# Side-chain swaps in a minibinder against a Leifsonia ATPase

The target, a Leifsonia ATPase or possibly one domain of it: MPKDDRTRGELEDAHRDENLAARRRIDHAEEAVAHYRSRMTSMQESFYEFAARNDAANDPEFRTALQNVTDEIDRNVREASAAIARLEEEHQAALARQARELDDHADAQREKRQATD

The starting binder, 70 residues in two helices: EVFEELEDMFHGAFFFYKVVLRLVKKFMKKNDDDKDEEEEEDIEELLEILEELEEVKEEIEEVVEELMEE

Computed backbone of the complex, before any changes:
């Protein structure tokens, strides 16, 4: 492992910046999925109310198409949520790596002190 | 990758857009004279849903671009 010339404070600042970016990315993705689901559900409810008032919208062909839309939206949310869960796992792995980097930095500093007469 | 799954959300919005658009076209062909105020309001409601679906699509595109840039 190459020797790290950064101070402990500089290393900790880099970790903090990395963690903030990871958290923002995860929060942004979660917000997008929740917003999508909320908007699509609201529009579906409006359309079903319209369909209840309108014979042309009650056609079996349109009902089947609407069921396909519902299925696709549900699938979208499930798959995006699973991908966000993987981002959470990656963030946890990064935290573990950061802890090891701090330990390695401390060991390197101890070695430098011990090498001094 | 997360942006591939977020990008797939376009498909749900796109399918819904096509269903609503098809219904709008059906209304416009069904009666070419003497549309009453209720039919005009119904068409406007459907057009508003189409606009909202376009907004959702644009919002997804923005989020995907932001996540890819990091």
């Amino acid at each position: 492992m190459p020797k790290d010339d950064r101070t402990r404070g500089e290393l900790e600042d880099a970790h903090r910046d990395e963690n903030l970016a990871a958290r923002r990315r995860i929060d942004h993705a979660e917000e997008a999925v929740a917003h999508y689901r909320s908007r699509m559900t609201s529009m579906q409810e409006s359309f079903y109310e319209f369909a209840a008032r309108n014979d042309a919208a009650n056609d079996p062909e349109f009902r089947t198409a609407l069921q396909n839309v519902t299925d696709e939206i549900d699938r979208n949310v499930r798959e995006a949520s699973a991908a966000i869960a993987r981002l959470e796992e990656e963030h946890q792995a990064a935290l573990a790596r950061q802890a090891r980097e701090l330990d390695d930095h401390a060991d390197a500093q101890r070695e430098k002190r011990q090498a001094t007469d | 990758e997360v942006f591939e799954e977020l990008e797939d959300m376009f498909h749900g919005a796109f399918f819904f857009y096509k269903v609503v658009l098809r219904l709008v076209k059906k209304f416009m062909k069904k009666n070419d004279d003497d549309k009453d105020e209720e039919e005009e309001e119904d068409i406007e409601e459907l057009l508003e849903i189409l606009e909202e679906l376009e907004e959702v699509k644009e919002e997804i595109e923005e989020v995907v671009e932001e996540l890819m840039e990091e």

The site lies along target helices spanning Arg24 to Leu87 and mixes nonpolar, polar and charged side chains. All structures and binding effects here are computed, not measured, and may be mistaken. Every swap is in the binder, and each variant is built on and compared with the incumbent, the best design so far.

## p.Met9His

Q: Met9 packs against target Tyr36 and Asn76, with a backbone hydrogen bond to Tyr36. What does histidine do here?

A: It is predicted to be very harmful, leaving no reliable pose. A rigid, polar ring probably cannot replace the flexible, nonpolar chain.

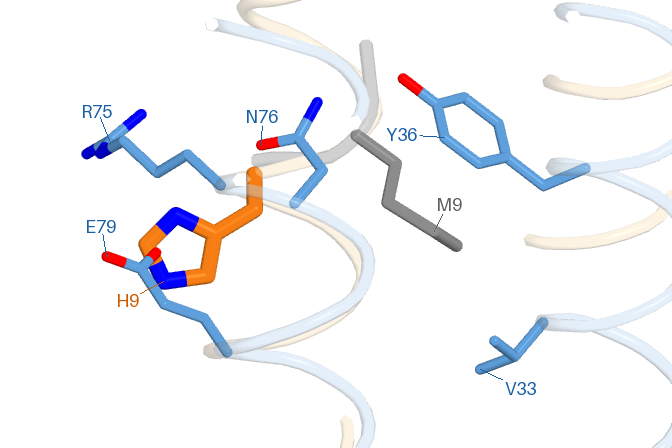
p.Met9His near target Tyr36 and Asn76, with the old side chain gray, the new one orange and target residues blue. In every panel, a dashed line is a polar contact in that particular model; only those that persist from model to model count as bonds in the text.

## p.Val20Ile

Q: Val20 rests on target Phe47. What follows from one more carbon?

A: Computed binding goes down sharply. Ile20 keeps Phe47 and reaches target Val69, but the pose shifts and binder Glu5 loses packing. The extra bulk may displace the helix.

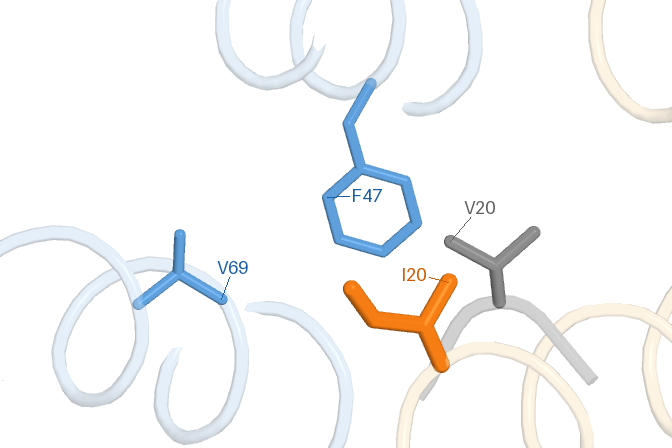
p.Val20Ile with target Phe47 and Val69.

## p.Gly12Trp/p.Phe16Ile/p.Val56Tyr

Q: Gly12 has a backbone hydrogen bond to target Asn76, Phe16 touches target Met40, Met43, Gln44, Phe47 and Val69, and Val56 meets target Tyr36 and Arg39. How does resizing all three fare?

A: It is expected to hurt badly, and no dependable complex emerges. Crowding at 12 or 56 and lost packing at 16 are all plausible causes.

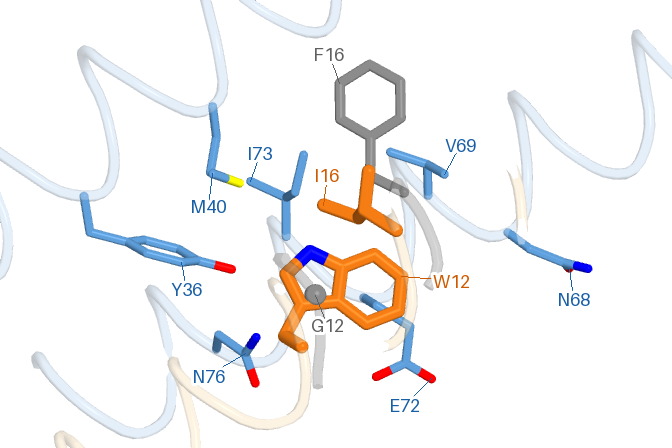
p.Gly12Trp and p.Phe16Ile amid target Met40, Val69 and Asn76.

## p.Met9Asn/p.Glu45Gln

Q: Met9 lies against target Tyr36 and Asn76, while Glu45 forms a salt bridge with target Arg53. What happens with two amides?

A: The pair is predicted to be strongly deleterious, with the binder's placement uncertain. Both polar replacements of Met9 fit a need for nonpolar packing, though lost charge at 45 may contribute.

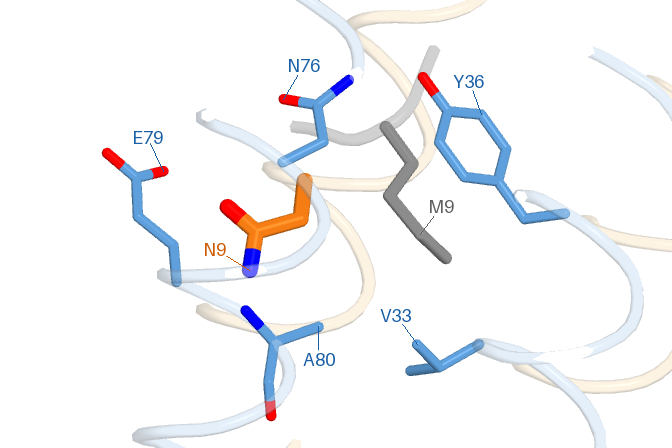
p.Met9Asn beside target Tyr36 and Asn76.

## p.Glu5Tyr/p.Glu59Gln

Q: Glu5 touches target Ala80, Ala83 and the like-charged Glu79. Binder Glu59 hydrogen-bonds to target His35 and pairs with Arg39. What does removing both charges do?

A: Computed binding goes down. Tyr5 packs on target Ala29, Ala80 and Ala83, while Gln59 keeps His35 but loses the salt bridge. That loss may outweigh any relief from repulsion.

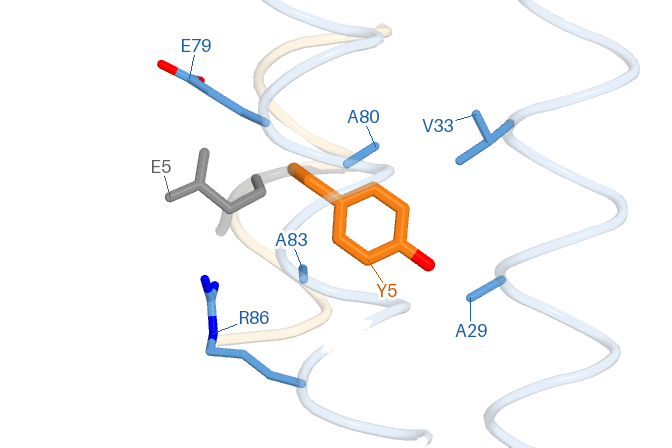
p.Glu5Tyr near target Ala29, Glu79, Ala80 and Ala83.

## p.Leu53Ala

Q: Leu53 packs against target Met40 and Met43. How does alanine compare?

A: It is computed to be highly unfavorable, yielding no trustworthy pose. Shortening the side chain probably leaves a cavity beside the methionines.

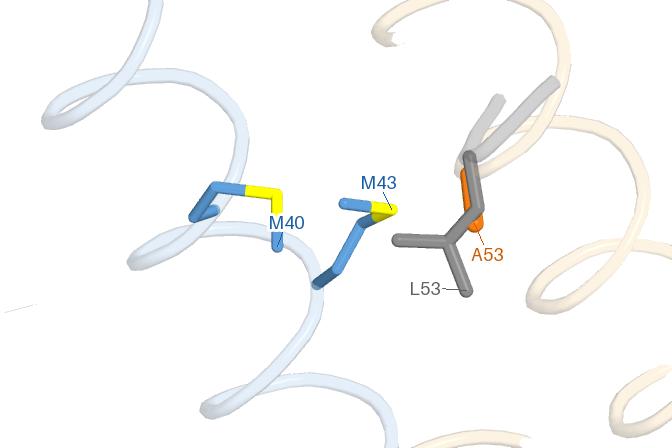
p.Leu53Ala facing target Met40 and Met43.

## p.Leu23Phe/p.Lys26Glu

Q: Leu23 contacts target Phe47, Phe50, Ala57 and Phe62. Lys26 touches target Phe62 and pairs with Asp59. What comes of a ring plus a charge reversal?

A: The combination is predicted to be beneficial and becomes the incumbent. Phe23 packs against target Phe47, Glu61, Phe62 and Ala65, while Glu26 sits near the like-charged Glu61. Aromatic packing may outweigh the lost salt bridge.

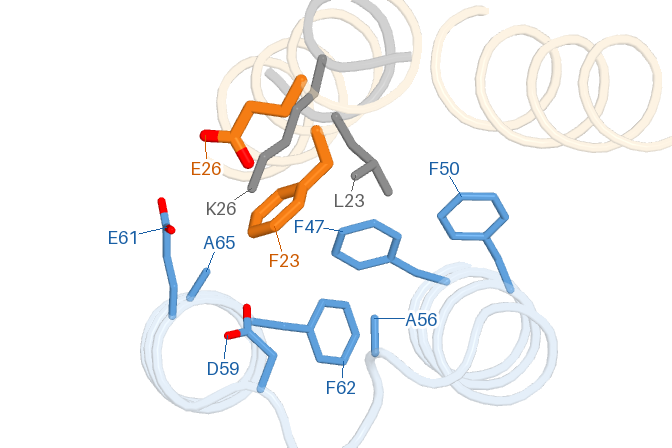
p.Leu23Phe and p.Lys26Glu with target Phe47, Asp59, Glu61 and Phe62.

## p.Glu45Asp/p.Ile60Asn

Q: Glu45 pairs with target Arg53, and Ile60 leans on target Tyr36. How do a shorter acid and an amide perform?

A: Together they are expected to hurt. Asp45 retains the salt bridge, but Asn60 only grazes Tyr36, making lost nonpolar packing the likelier cause.

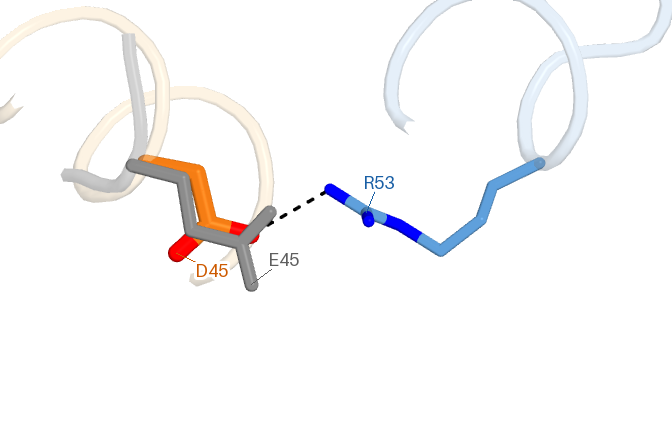
p.Glu45Asp opposite target Arg53.

## p.Leu6Met/p.Leu46Asn/p.Leu67Phe

Q: Leu6 skims target Ala32, Leu46 covers target Phe47 and Phe50, and Leu67 meets target Arg25 and His28. What if all three change?

A: Computed binding falls steeply. Met6 and Phe67 reach target Ala29, while Asn46 gives up Phe47 and hydrogen-bonds to target Arg53 and Asn54. Those bonds may be poor compensation for nonpolar contact, though no swap is isolated.

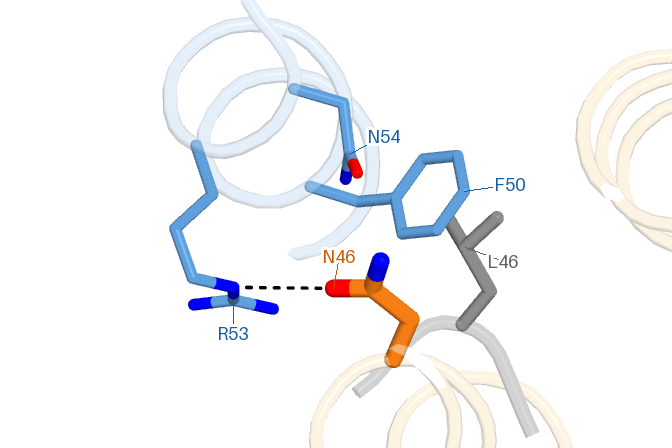
p.Leu46Asn with target Phe50, Arg53 and Asn54, the old binder overlaid on the new pose.

## p.Val19Gly/p.Phe27Met/p.Glu52Lys

Q: Val19 touches target Phe47 and Val69, Phe27 target Phe50 and Asn54, and Glu52 target Met43. What is the effect of this trio?

A: It is predicted to be severely harmful, and no convincing pose remains. Glycine removes packing and tends to weaken helices, making it a suspect, but the others could share the blame.

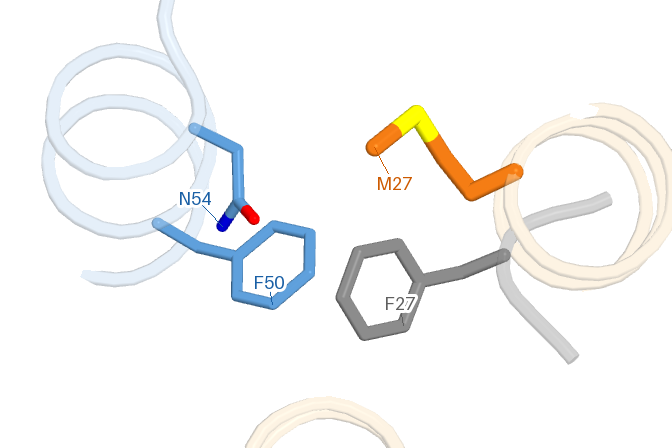
p.Phe27Met near target Phe50 and Asn54.

## p.Ile49Trp

Q: Ile49 sits against target Met43, Ser46 and Phe47. How does tryptophan fare?

A: The swap is computed to be very unfavorable, with no well-defined binding mode. The double ring is probably too large for this space.

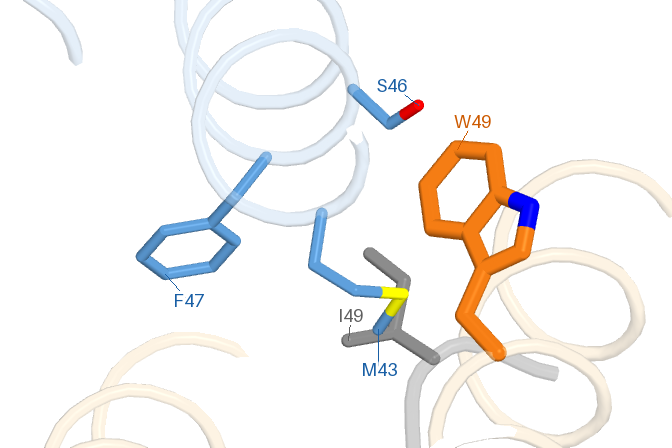
p.Ile49Trp against target Met43, Ser46 and Phe47.

## p.Phe27Leu

Q: Phe27 contacts target Phe50 and Asn54. Does it matter if leucine takes over?

A: This is predicted to be neutral, so the incumbent stays. Leu27 loses Asn54 but keeps Phe50, suggesting that nonpolar contact suffices without a ring.

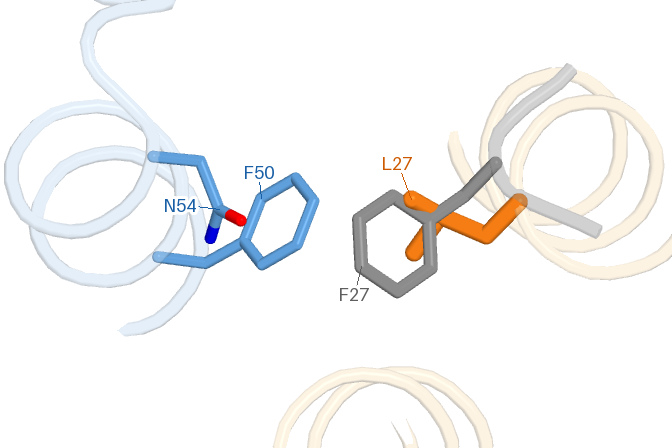
p.Phe27Leu alongside target Phe50 and Asn54.

## p.Glu70Met

Q: Glu70, at the binder's tip, only brushes target Ala21 and Arg25. What does methionine bring?

A: Computed binding goes up, and the swap is kept. Met70 lies against target Arg24, Arg25 and His28, probably exploiting the histidine ring and the arginines' hydrocarbon stems.

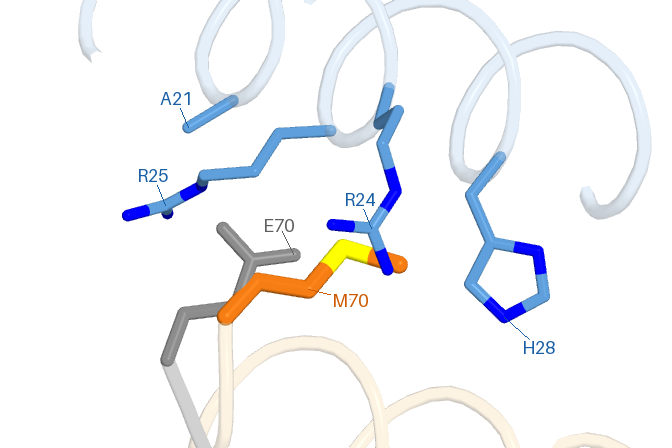
p.Glu70Met by target Arg24, Arg25 and His28.

## p.Val2Ile/p.Phe15Tyr/p.Glu45Asp

Q: Val2 touches target Ala83 and Leu87, Phe15 touches target Asn68, Val69 and Glu72, and Glu45 pairs with target Arg53. What do three conservative swaps add up to?

A: They are expected to help, and all are carried forward. Ile2 trades Leu87 for target Ile84, Tyr15 loses Glu72, and Asp45 holds Arg53. These contacts do not clearly explain the gain.

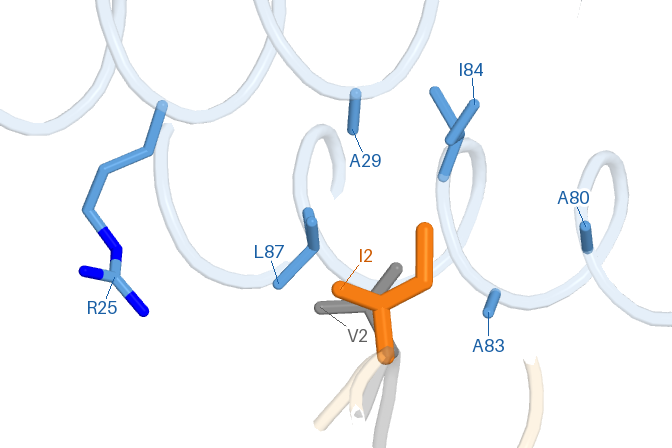
p.Val2Ile near target Ala83, Ile84 and Leu87.

## p.Glu26Lys

Q: Glu26 now has no lasting target contact. What does restoring lysine do?

A: It is predicted to be harmless, but no better, and Glu26 stays. Lys26 forms salt bridges with target Asp59 and Glu61, perhaps too exposed to matter. This suggests Phe23 drove the earlier paired gain.

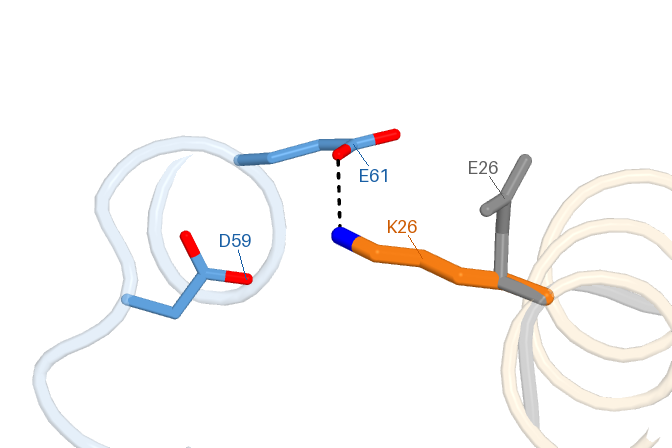
p.Glu26Lys with target Asp59 and Glu61.

## p.Asp8Lys/p.Tyr15Phe/p.Asp45Tyr

Q: Asp8 has a backbone hydrogen bond to target Asn76 and lies near Glu79. Tyr15 covers target Asn68 and Val69, and Asp45 pairs with target Arg53. How does this set compare?

A: It is computed to be unfavorable. Lys8 pairs with Glu79, Phe15 regains target Glu72, and Tyr45 exchanges its salt bridge for target Ser46 and Phe50. Binder Ile2 slips off target Ala83 and Ile84, which may contribute.

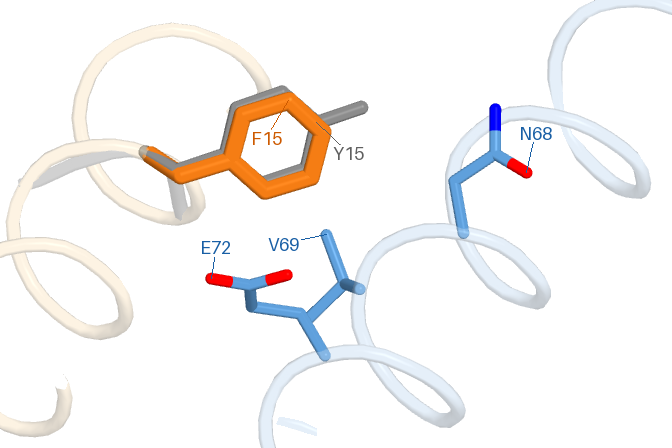
p.Tyr15Phe beside target Asn68, Val69 and Glu72.

## p.Asp42Glu/p.Asp45Tyr

Q: Both aspartates pair with target Arg53, and Asp42 also touches target Phe50 and hydrogen-bonds to Asn54. What results from a longer acid and a ring?

A: Computed binding is essentially unchanged, and the incumbent remains. Glu42 keeps Arg53 but loses Asn54. Tyr45 packs on target Ser46, Phe50 and Arg53 and hydrogen-bonds to the Ser46 backbone, possibly offsetting its lost charge.

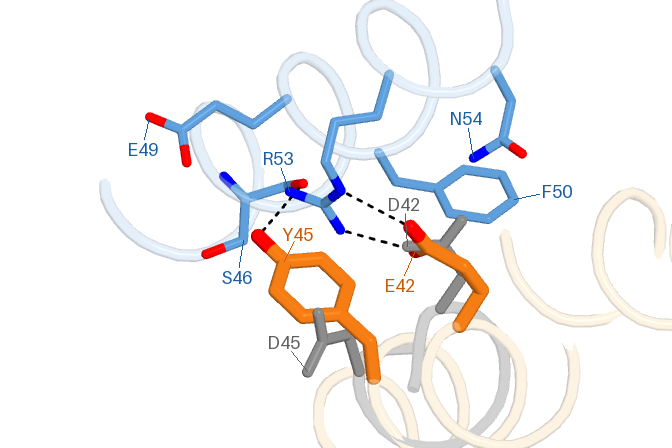
p.Asp42Glu and p.Asp45Tyr around target Ser46, Phe50, Arg53 and Asn54.

## The resulting design

The best design carries p.Val2Ile/p.Phe15Tyr/p.Leu23Phe/p.Lys26Glu/p.Glu45Asp/p.Glu70Met and is predicted to bind far better than the start, with a confidently modelled interface.

Its sequence: EIFEELEDMFHGAFYFYKVVLRFVKEFMKKNDDDKDEEEEEDIEDLLEILEELEEVKEEIEEVVEELMEM

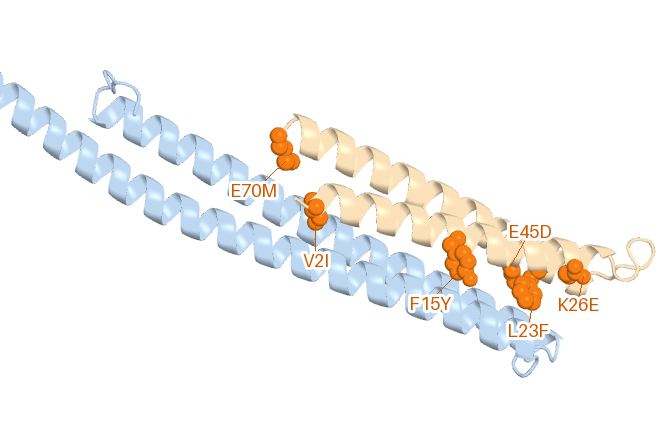
The whole final complex, with the target pale blue, the binder pale orange and the changed side chains as orange spheres.

## What this target wants

The predictions favor a closely fitted nonpolar core over target Tyr36, Met40, Met43, Phe47, Phe50, Phe62 and Val69. The clearest binder preferences are methionine at 9, valine at 20, isoleucine at 49 and leucine at 53. Phe16, Val19, Leu46, Val56 and Ile60 complete the core, though they are only changed alongside other residues. Position 23 appears to suit phenylalanine, 27 accepts phenylalanine or leucine, and 70 prefers methionine to glutamate.

At the rim, the favored design keeps acids at binder 42 and 45 for target Arg53, and at 55 and 59 for target Arg39, while either charge serves at 26. The predictions argue against polar swaps in the core, extra bulk at 20 or 49, trimming Leu53, and assuming that a new salt bridge must help.